Client: The target is a GIY-YIG domain-containing protein from Alcanivoracaceae: MLEDEMPGSRRYYVYILTNRFHSTLYTGMTPDLRRRVIIHKLRSTTCFYNPRSNNKLVYFEAQQYAYLAVRRERMIKAMHRPDLLALISRHNPLWRDLAMDLDIIGTS

The starting minibinder is: QPFSEADVDYLLSMPEFVRVLKEGIRRMARENGIPLSDEELERNFREIVIRLAREFSGIRGLIALYRLFKLEEEAEQ

Predicted structure:
């Protein structure tokens, strides 16, 4: 459930991006996942096409407090690749771009 | 998310849609250190919009982006 749907809810996201080939992974943390994903996608599309840009959202999790998000981000960044791939596959077995399931505006 | 380039061109025929989207893209690029000059944005605008539609939910994604940028514009007024 996204932040905007829960009163007094979590405000921080830890997320993982990959490129279209799934060859590299980028882990980040943000209080505004929708906006952050738009920024990554805009960066990859604005000057010239870069097919290796990490702009595909394959994993995210919400944290209630910033310090938990920072800790989790560090933990994920320290994972060996097989464990990181397992984390992604457990939550997103089809490795779909989860940005397509976010209502990027949440507008009605 | 399938969409036609004709649907994009229809949206791009609307001056207010284009104005809000260009201003929003320019603002977001500036605030986030994305190198994008006004000249590059004007020259490549259609291609950037088509690529954004591919990265999101096609036309629905573009309309959602317009609404986000419009709300941001109104909050700054």
């Amino acid at each position: 459930m996204l932040e905007d749907e829960m009163p007094g809810s979590r405000r921080y996201y830890v997320y993982i991006l990959t490129n279209r080939f799934h060859s590299t992974l980028y882990t980040g943390m943000t209080p505004d996942l929708r906006r952050r994903v738009i920024i990554h996608k805009l960066r990859s599309t604005t000057c010239f096409y870069n097919p290796r840009s990490n702009n595909k959202l394959v994993y995210f999790e919400a944290q209630q407090y910033a310090y938990l998000a920072v800790r989790r981000e560090r933990m994920i960044k320290a994972m060996h690749r097989p464990d990181l791939l397992a984390l992604i596959s457990r939550h997103n077995p089809l490795w779909r771009d989860l940005a397509m399931d976010l209502d990027i505006i949440g507008t009605s | 998310q399938p969409f036609s380039e004709a649907d994009v061109d229809y949206l791009l025929s609307m001056p207010e849609f284009v104005r809000v989207l260009k201003e929003g893209i320019r603002r977001m690029a500036r605030e986030n250190g994305i190198p994008l000059s006004d000249e590059e944005l004007e020259r490549n605008f259609r291609e950037i919009v088509i690529r954004l539609a591919r990265e999101f939910s096609g036309i629905r994604g573009l309309i959602a982006l317009y609404r986000l940028f419009k709300l941001e514009e109104e909050a700054e007024q």

Consultant: Every structure and effect here is a computed prediction, with nothing measured in a lab.

Client: Round one is Q1→V, at a binder loop residue resting on target M100. How does its affinity compare with the starting template's?

Consultant: It's predicted to match closely, so Q1 stays. Valine only grazes target M100, suggesting that this contact matters little.

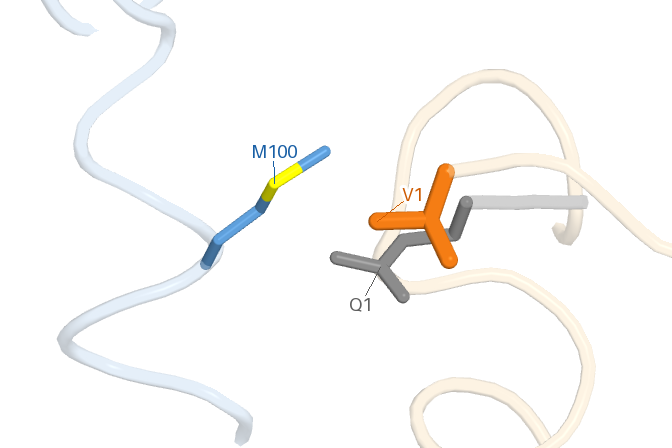
Q1→V beside target M100, with the old side chain gray, the new one orange and target residues blue. Here and below, any dashes link polar atoms that lie close in one sampled model; the text counts only contacts that most of the models share.

Client: Binder P35 grazes target C47, and binder I48, in helix 3, lies against target T46. After P35→V with I48→E, is binding more or less avid?

Consultant: Far less avid, by prediction, so neither is kept. No reliable bound arrangement emerges. Putting a charge at a nonpolar contact may be costly, but losing the loop's proline could also matter.

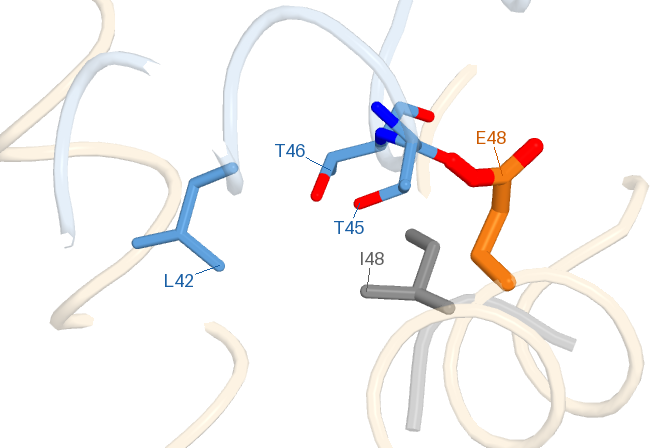
I48→E with target L42, T45 and T46.

Client: N32, in binder helix 2, touches target I39 and makes a backbone hydrogen bond to target R43. Tell me whether N32→L affects binding.

Consultant: It seems to: predicted binding weakens sharply, and N32 stays. The binder can't be placed with confidence. Asparagine often suits the turn at a helix end, and leucine may fit that geometry poorly.

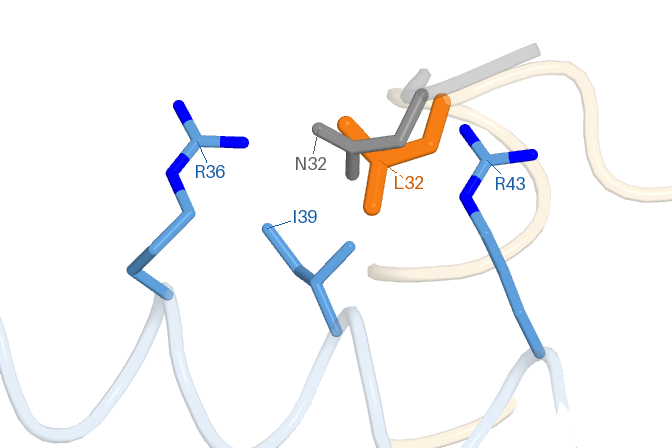
N32→L with target R36, I39 and R43.

Client: F56, in binder helix 3, sits against target I38, K41 and I104. Assume F56→I is introduced. Is binding predicted to drop?

Consultant: No, it's predicted to rise, and I56 enters the template. Isoleucine only brushes target K41 and M100, so the contacts don't explain the gain. Perhaps the ring is too bulky for the surfaces to settle together.

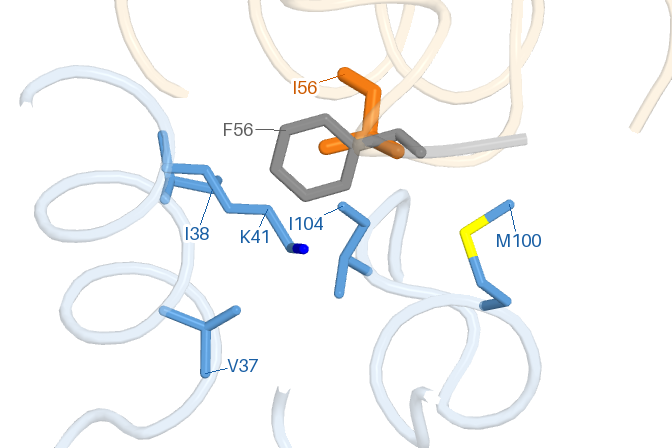
F56→I with target I38, K41, M100 and I104.

Client: Binder E47 has no lasting target contact, while A64, in binder helix 4, touches target I105. How does E47→R with A64→I compare with the template?

Consultant: It's predicted to outperform it, and both changes carry forward. R47 still makes no lasting contact, while I64 lies against target L102 and D103. Elsewhere, binder L52 now meets target K41, binder I56 reaches target L102, and binder R60 forms a salt bridge with target D103. The larger nonpolar side chain plausibly reseats this region, though neither change can take the credit alone.

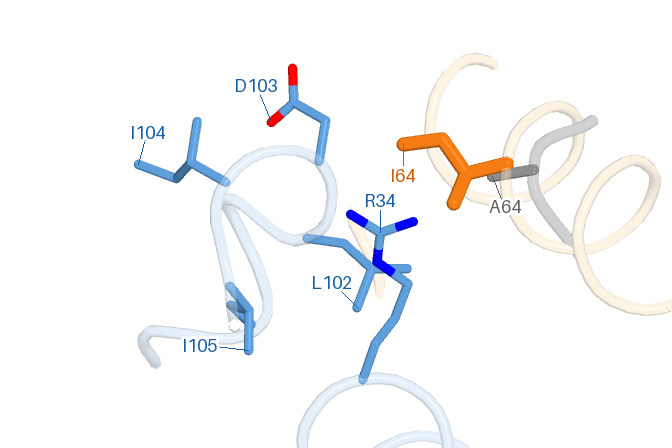
A64→I with target L102, D103 and I105.

Client: E55, in binder helix 3, leans on target K41 and forms a salt bridge with it, but lies near the like charge of target D97. After E55→P, is binding more or less avid?

Consultant: Less avid, the prediction says, so E55 stays. Proline touches target K41 and D97 but has no salt bridge. Binder I48 and I56 lose target T46 and L102 respectively, and binder R51 loses its hydrogen bond to the backbone of target T45. Proline probably distorts the helix as well as removing the charge.

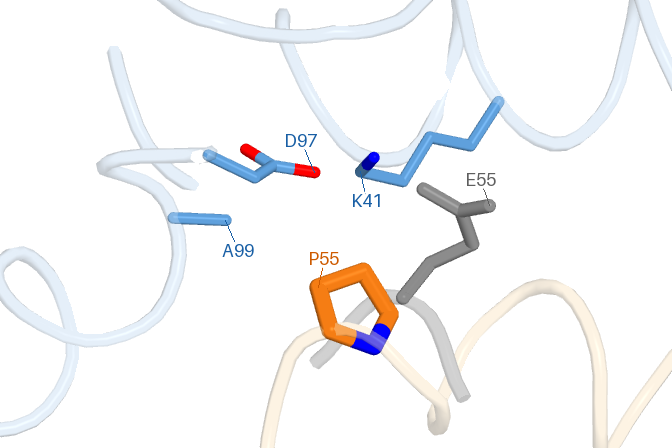
E55→P with target K41, D97 and A99, the old binder overlaid on the new arrangement.

Client: Binder loop residue S57 rests on target M100 and hydrogen-bonds to its backbone. Tell me whether S57→G affects binding.

Consultant: It seems to: predicted binding improves, and G57 joins the template. Glycine only skims target A99 and M100, so added contact isn't the reason. Its backbone freedom may ease the turn between binder helices 3 and 4.

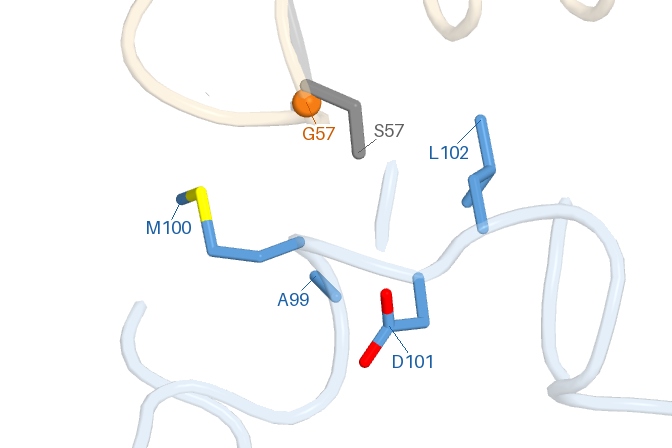
S57→G with target A99, M100, D101 and L102.

Client: Binder loop residue L36 touches target T46, and binder I56 touches target K41 and L102. Assume L36→A and I56→Y are introduced. Is binding predicted to drop?

Consultant: Yes, it's predicted to drop steeply, and the template stands. There is no dependable complex to inspect. Alanine may leave a gap and tyrosine may crowd its site, but this round can't separate them.

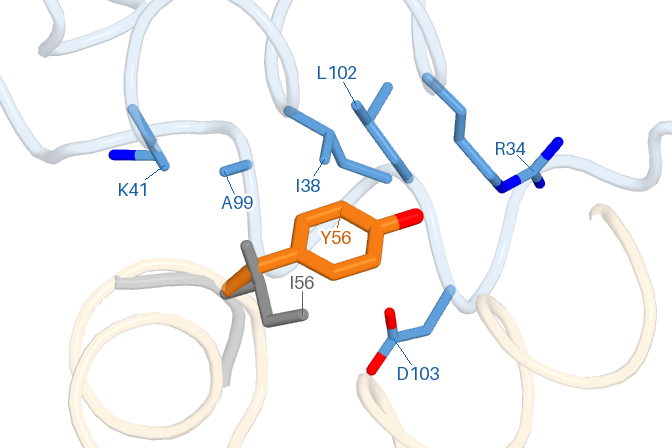
I56→Y with target I38, K41, A99 and L102.

Client: M28, in binder helix 2, nestles among target R35, I38, I39 and L42. How does M28→G compare with the template in affinity?

Consultant: It's predicted to fall far short, so M28 stays. The binder's placement becomes uncertain. Glycine likely leaves this largely nonpolar patch unfilled, and may loosen the helix too.

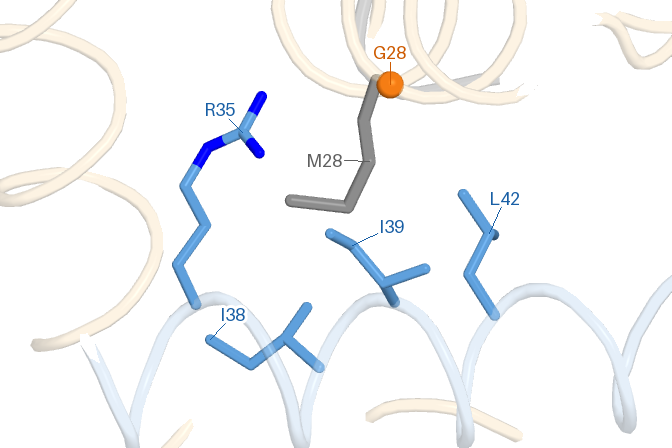
M28→G with target R35, I38, I39 and L42, the variant overlaid on the earlier design's arrangement.

Client: Binder E31, in helix 2, forms a salt bridge with target R35, and binder L36 rests on target T46. After E31→Q with L36→S, is binding more or less avid?

Consultant: Much less avid, as modelled, and both are dropped. Q31 makes a hydrogen bond to target R35 in place of the salt bridge, and S36 has no persistent contact. The lost charge pairing, the lost packing or both could be responsible.

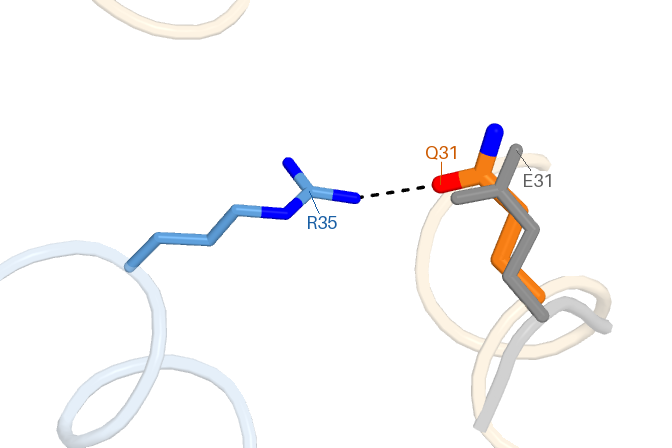
E31→Q with target R35.

Client: Tell me whether L36→M with I56→K affects binding. In the template, L36 meets target T46, and I56 meets target K41 and L102.

Consultant: It seems to: predicted binding weakens greatly, so the template holds. No convincing complex appears. A lysine beside target K41 may be repelled, though flexible methionine could also be a poor substitute for leucine.

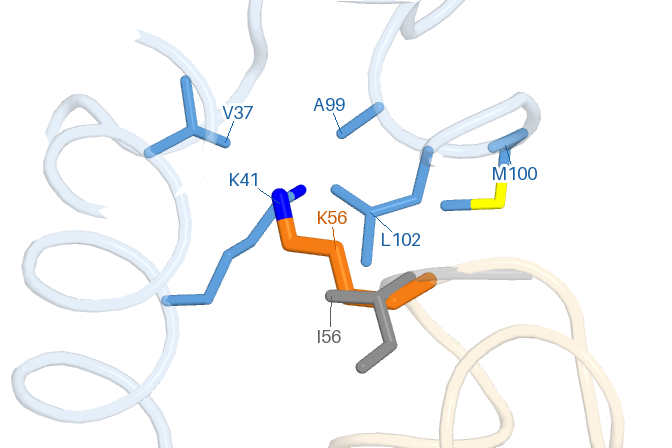
I56→K with target K41, M100 and L102, the variant overlaid on the earlier design's arrangement.

Client: Binder Q1 now only brushes target M100. Assume Q1→E is introduced. Is binding predicted to drop?

Consultant: No, it's predicted to stay about level, and Q1 remains. Glutamate has no consistent target contact. As with valine, this end of the binder seems to contribute little.

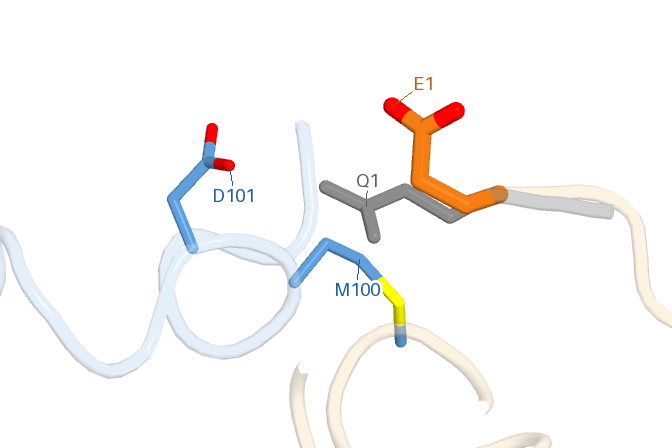
Q1→E with target M100 and D101.

Client: How does I56→P, replacing the side chain against target K41 and L102, compare with the template?

Consultant: Its predicted affinity falls far short, so I56 stays. Its position on the target is unresolved. Proline lacks the backbone NH used in helical hydrogen bonding, so it may deform the end of binder helix 3 while giving up isoleucine's packing.

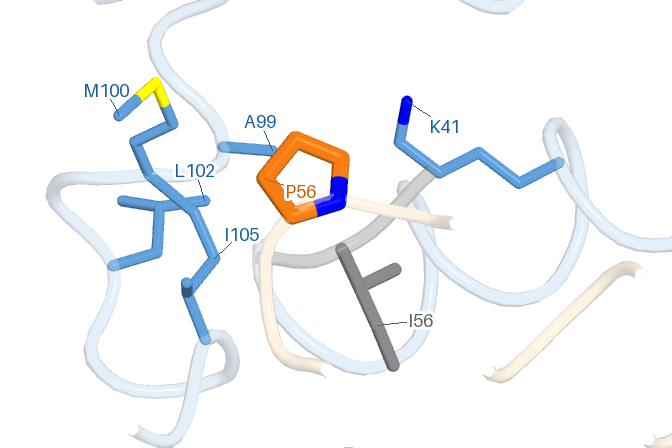
I56→P with target K41, A99, M100 and L102.

Client: Binder I56 touches target K41 and L102, and binder G57 skims target A99 and M100. After I56→F with G57→S, restoring both starting residues, is binding more or less avid?

Consultant: Far less avid, by prediction, so neither returns. F56 meets target I38, K41 and A99, while S57 grazes target M100. Binder L52 loses target K41, and binder I64 loses target L102. That fits the idea of a ring holding its neighbors off the target, although serine may share the blame.

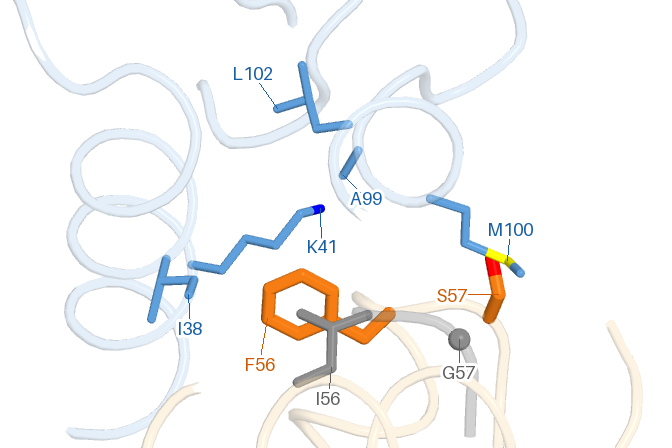
I56→F and G57→S with target I38, K41, A99, M100 and L102.

Client: Tell me whether M28→F affects binding, given methionine's place among target R35, I38, I39 and L42.

Consultant: It seems to: computed binding weakens severely, and M28 is retained. No trustworthy arrangement emerges. Since glycine also fares badly, the site probably needs filling by something slimmer and more adaptable than a ring.

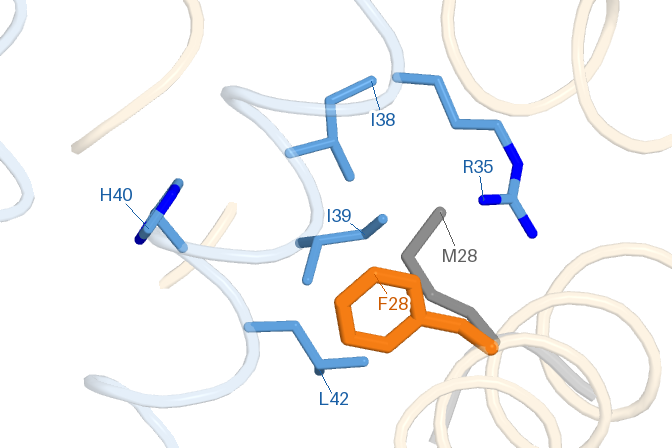
M28→F with target R35, I38, I39 and L42, the variant overlaid on the earlier design's arrangement.

Client: Binder I64 lies against target L102 and D103. Assume I64→R is introduced. Is binding predicted to drop?

Consultant: Yes, it's predicted to drop, so I64 stays. Arginine gains a salt bridge with target D103, but neither it nor binder I56 holds target L102. Binder L68 loses target R34, and binder R51 loses its hydrogen bond to target T45. The new charge pair apparently can't repay those losses.

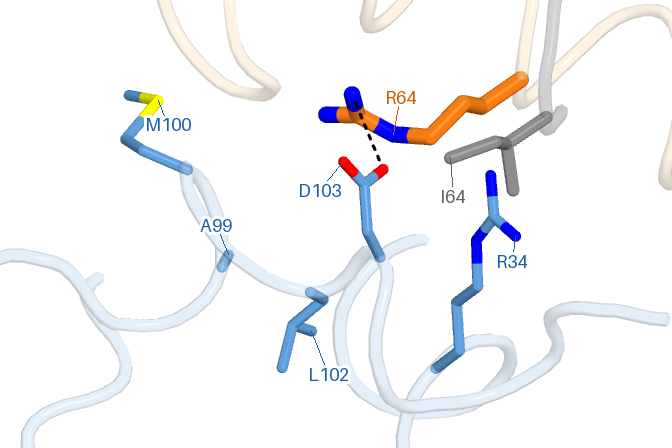
I64→R with target R34, L102 and D103.

Client: Which design is best overall?

Consultant: The template carrying E47→R, F56→I, S57→G and A64→I. It's predicted to bind far better than the start, with a confidently modelled interface: QPFSEADVDYLLSMPEFVRVLKEGIRRMARENGIPLSDEELERNFRRIVIRLAREIGGIRGLIILYRLFKLEEEAEQ

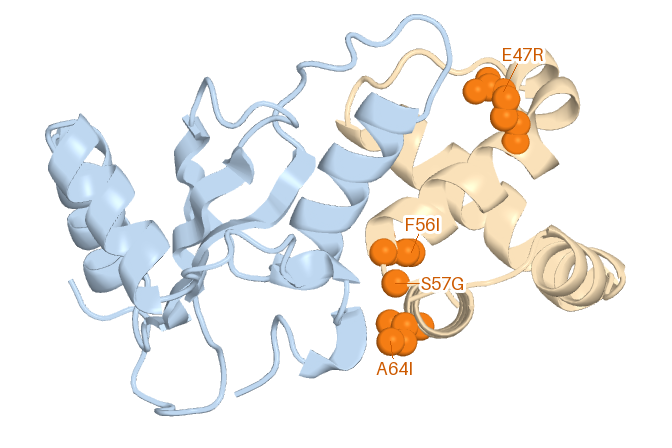
The whole final complex, with the target pale blue, the binder pale orange and side chains that differ from the start as orange spheres.

Client: What does this target want from a binder?

Consultant: The predictions favor nonpolar cover for the target helix bearing I38, I39 and L42, centered on binder M28 and supported by binder I25, I34, L52 and L65. They also favor isoleucine at binder positions 56 and 64, against target L102, and glycine in the binder loop at 57.

Around that core, the favored design pairs binder E31 and E72 with target R35, binder E55 with target K41, and binder R60 with target D103. It keeps binder N32 beside target R43 and binder L36 on target T46, though the evidence for E31 and L36 comes only from paired changes. Binder position 1 appears tolerant.

On the binder, the predictions argue against glycine or phenylalanine at 28, leucine at 32, proline at 55 or 56, phenylalanine at 56, and trading the nonpolar packing at 64 for a salt bridge.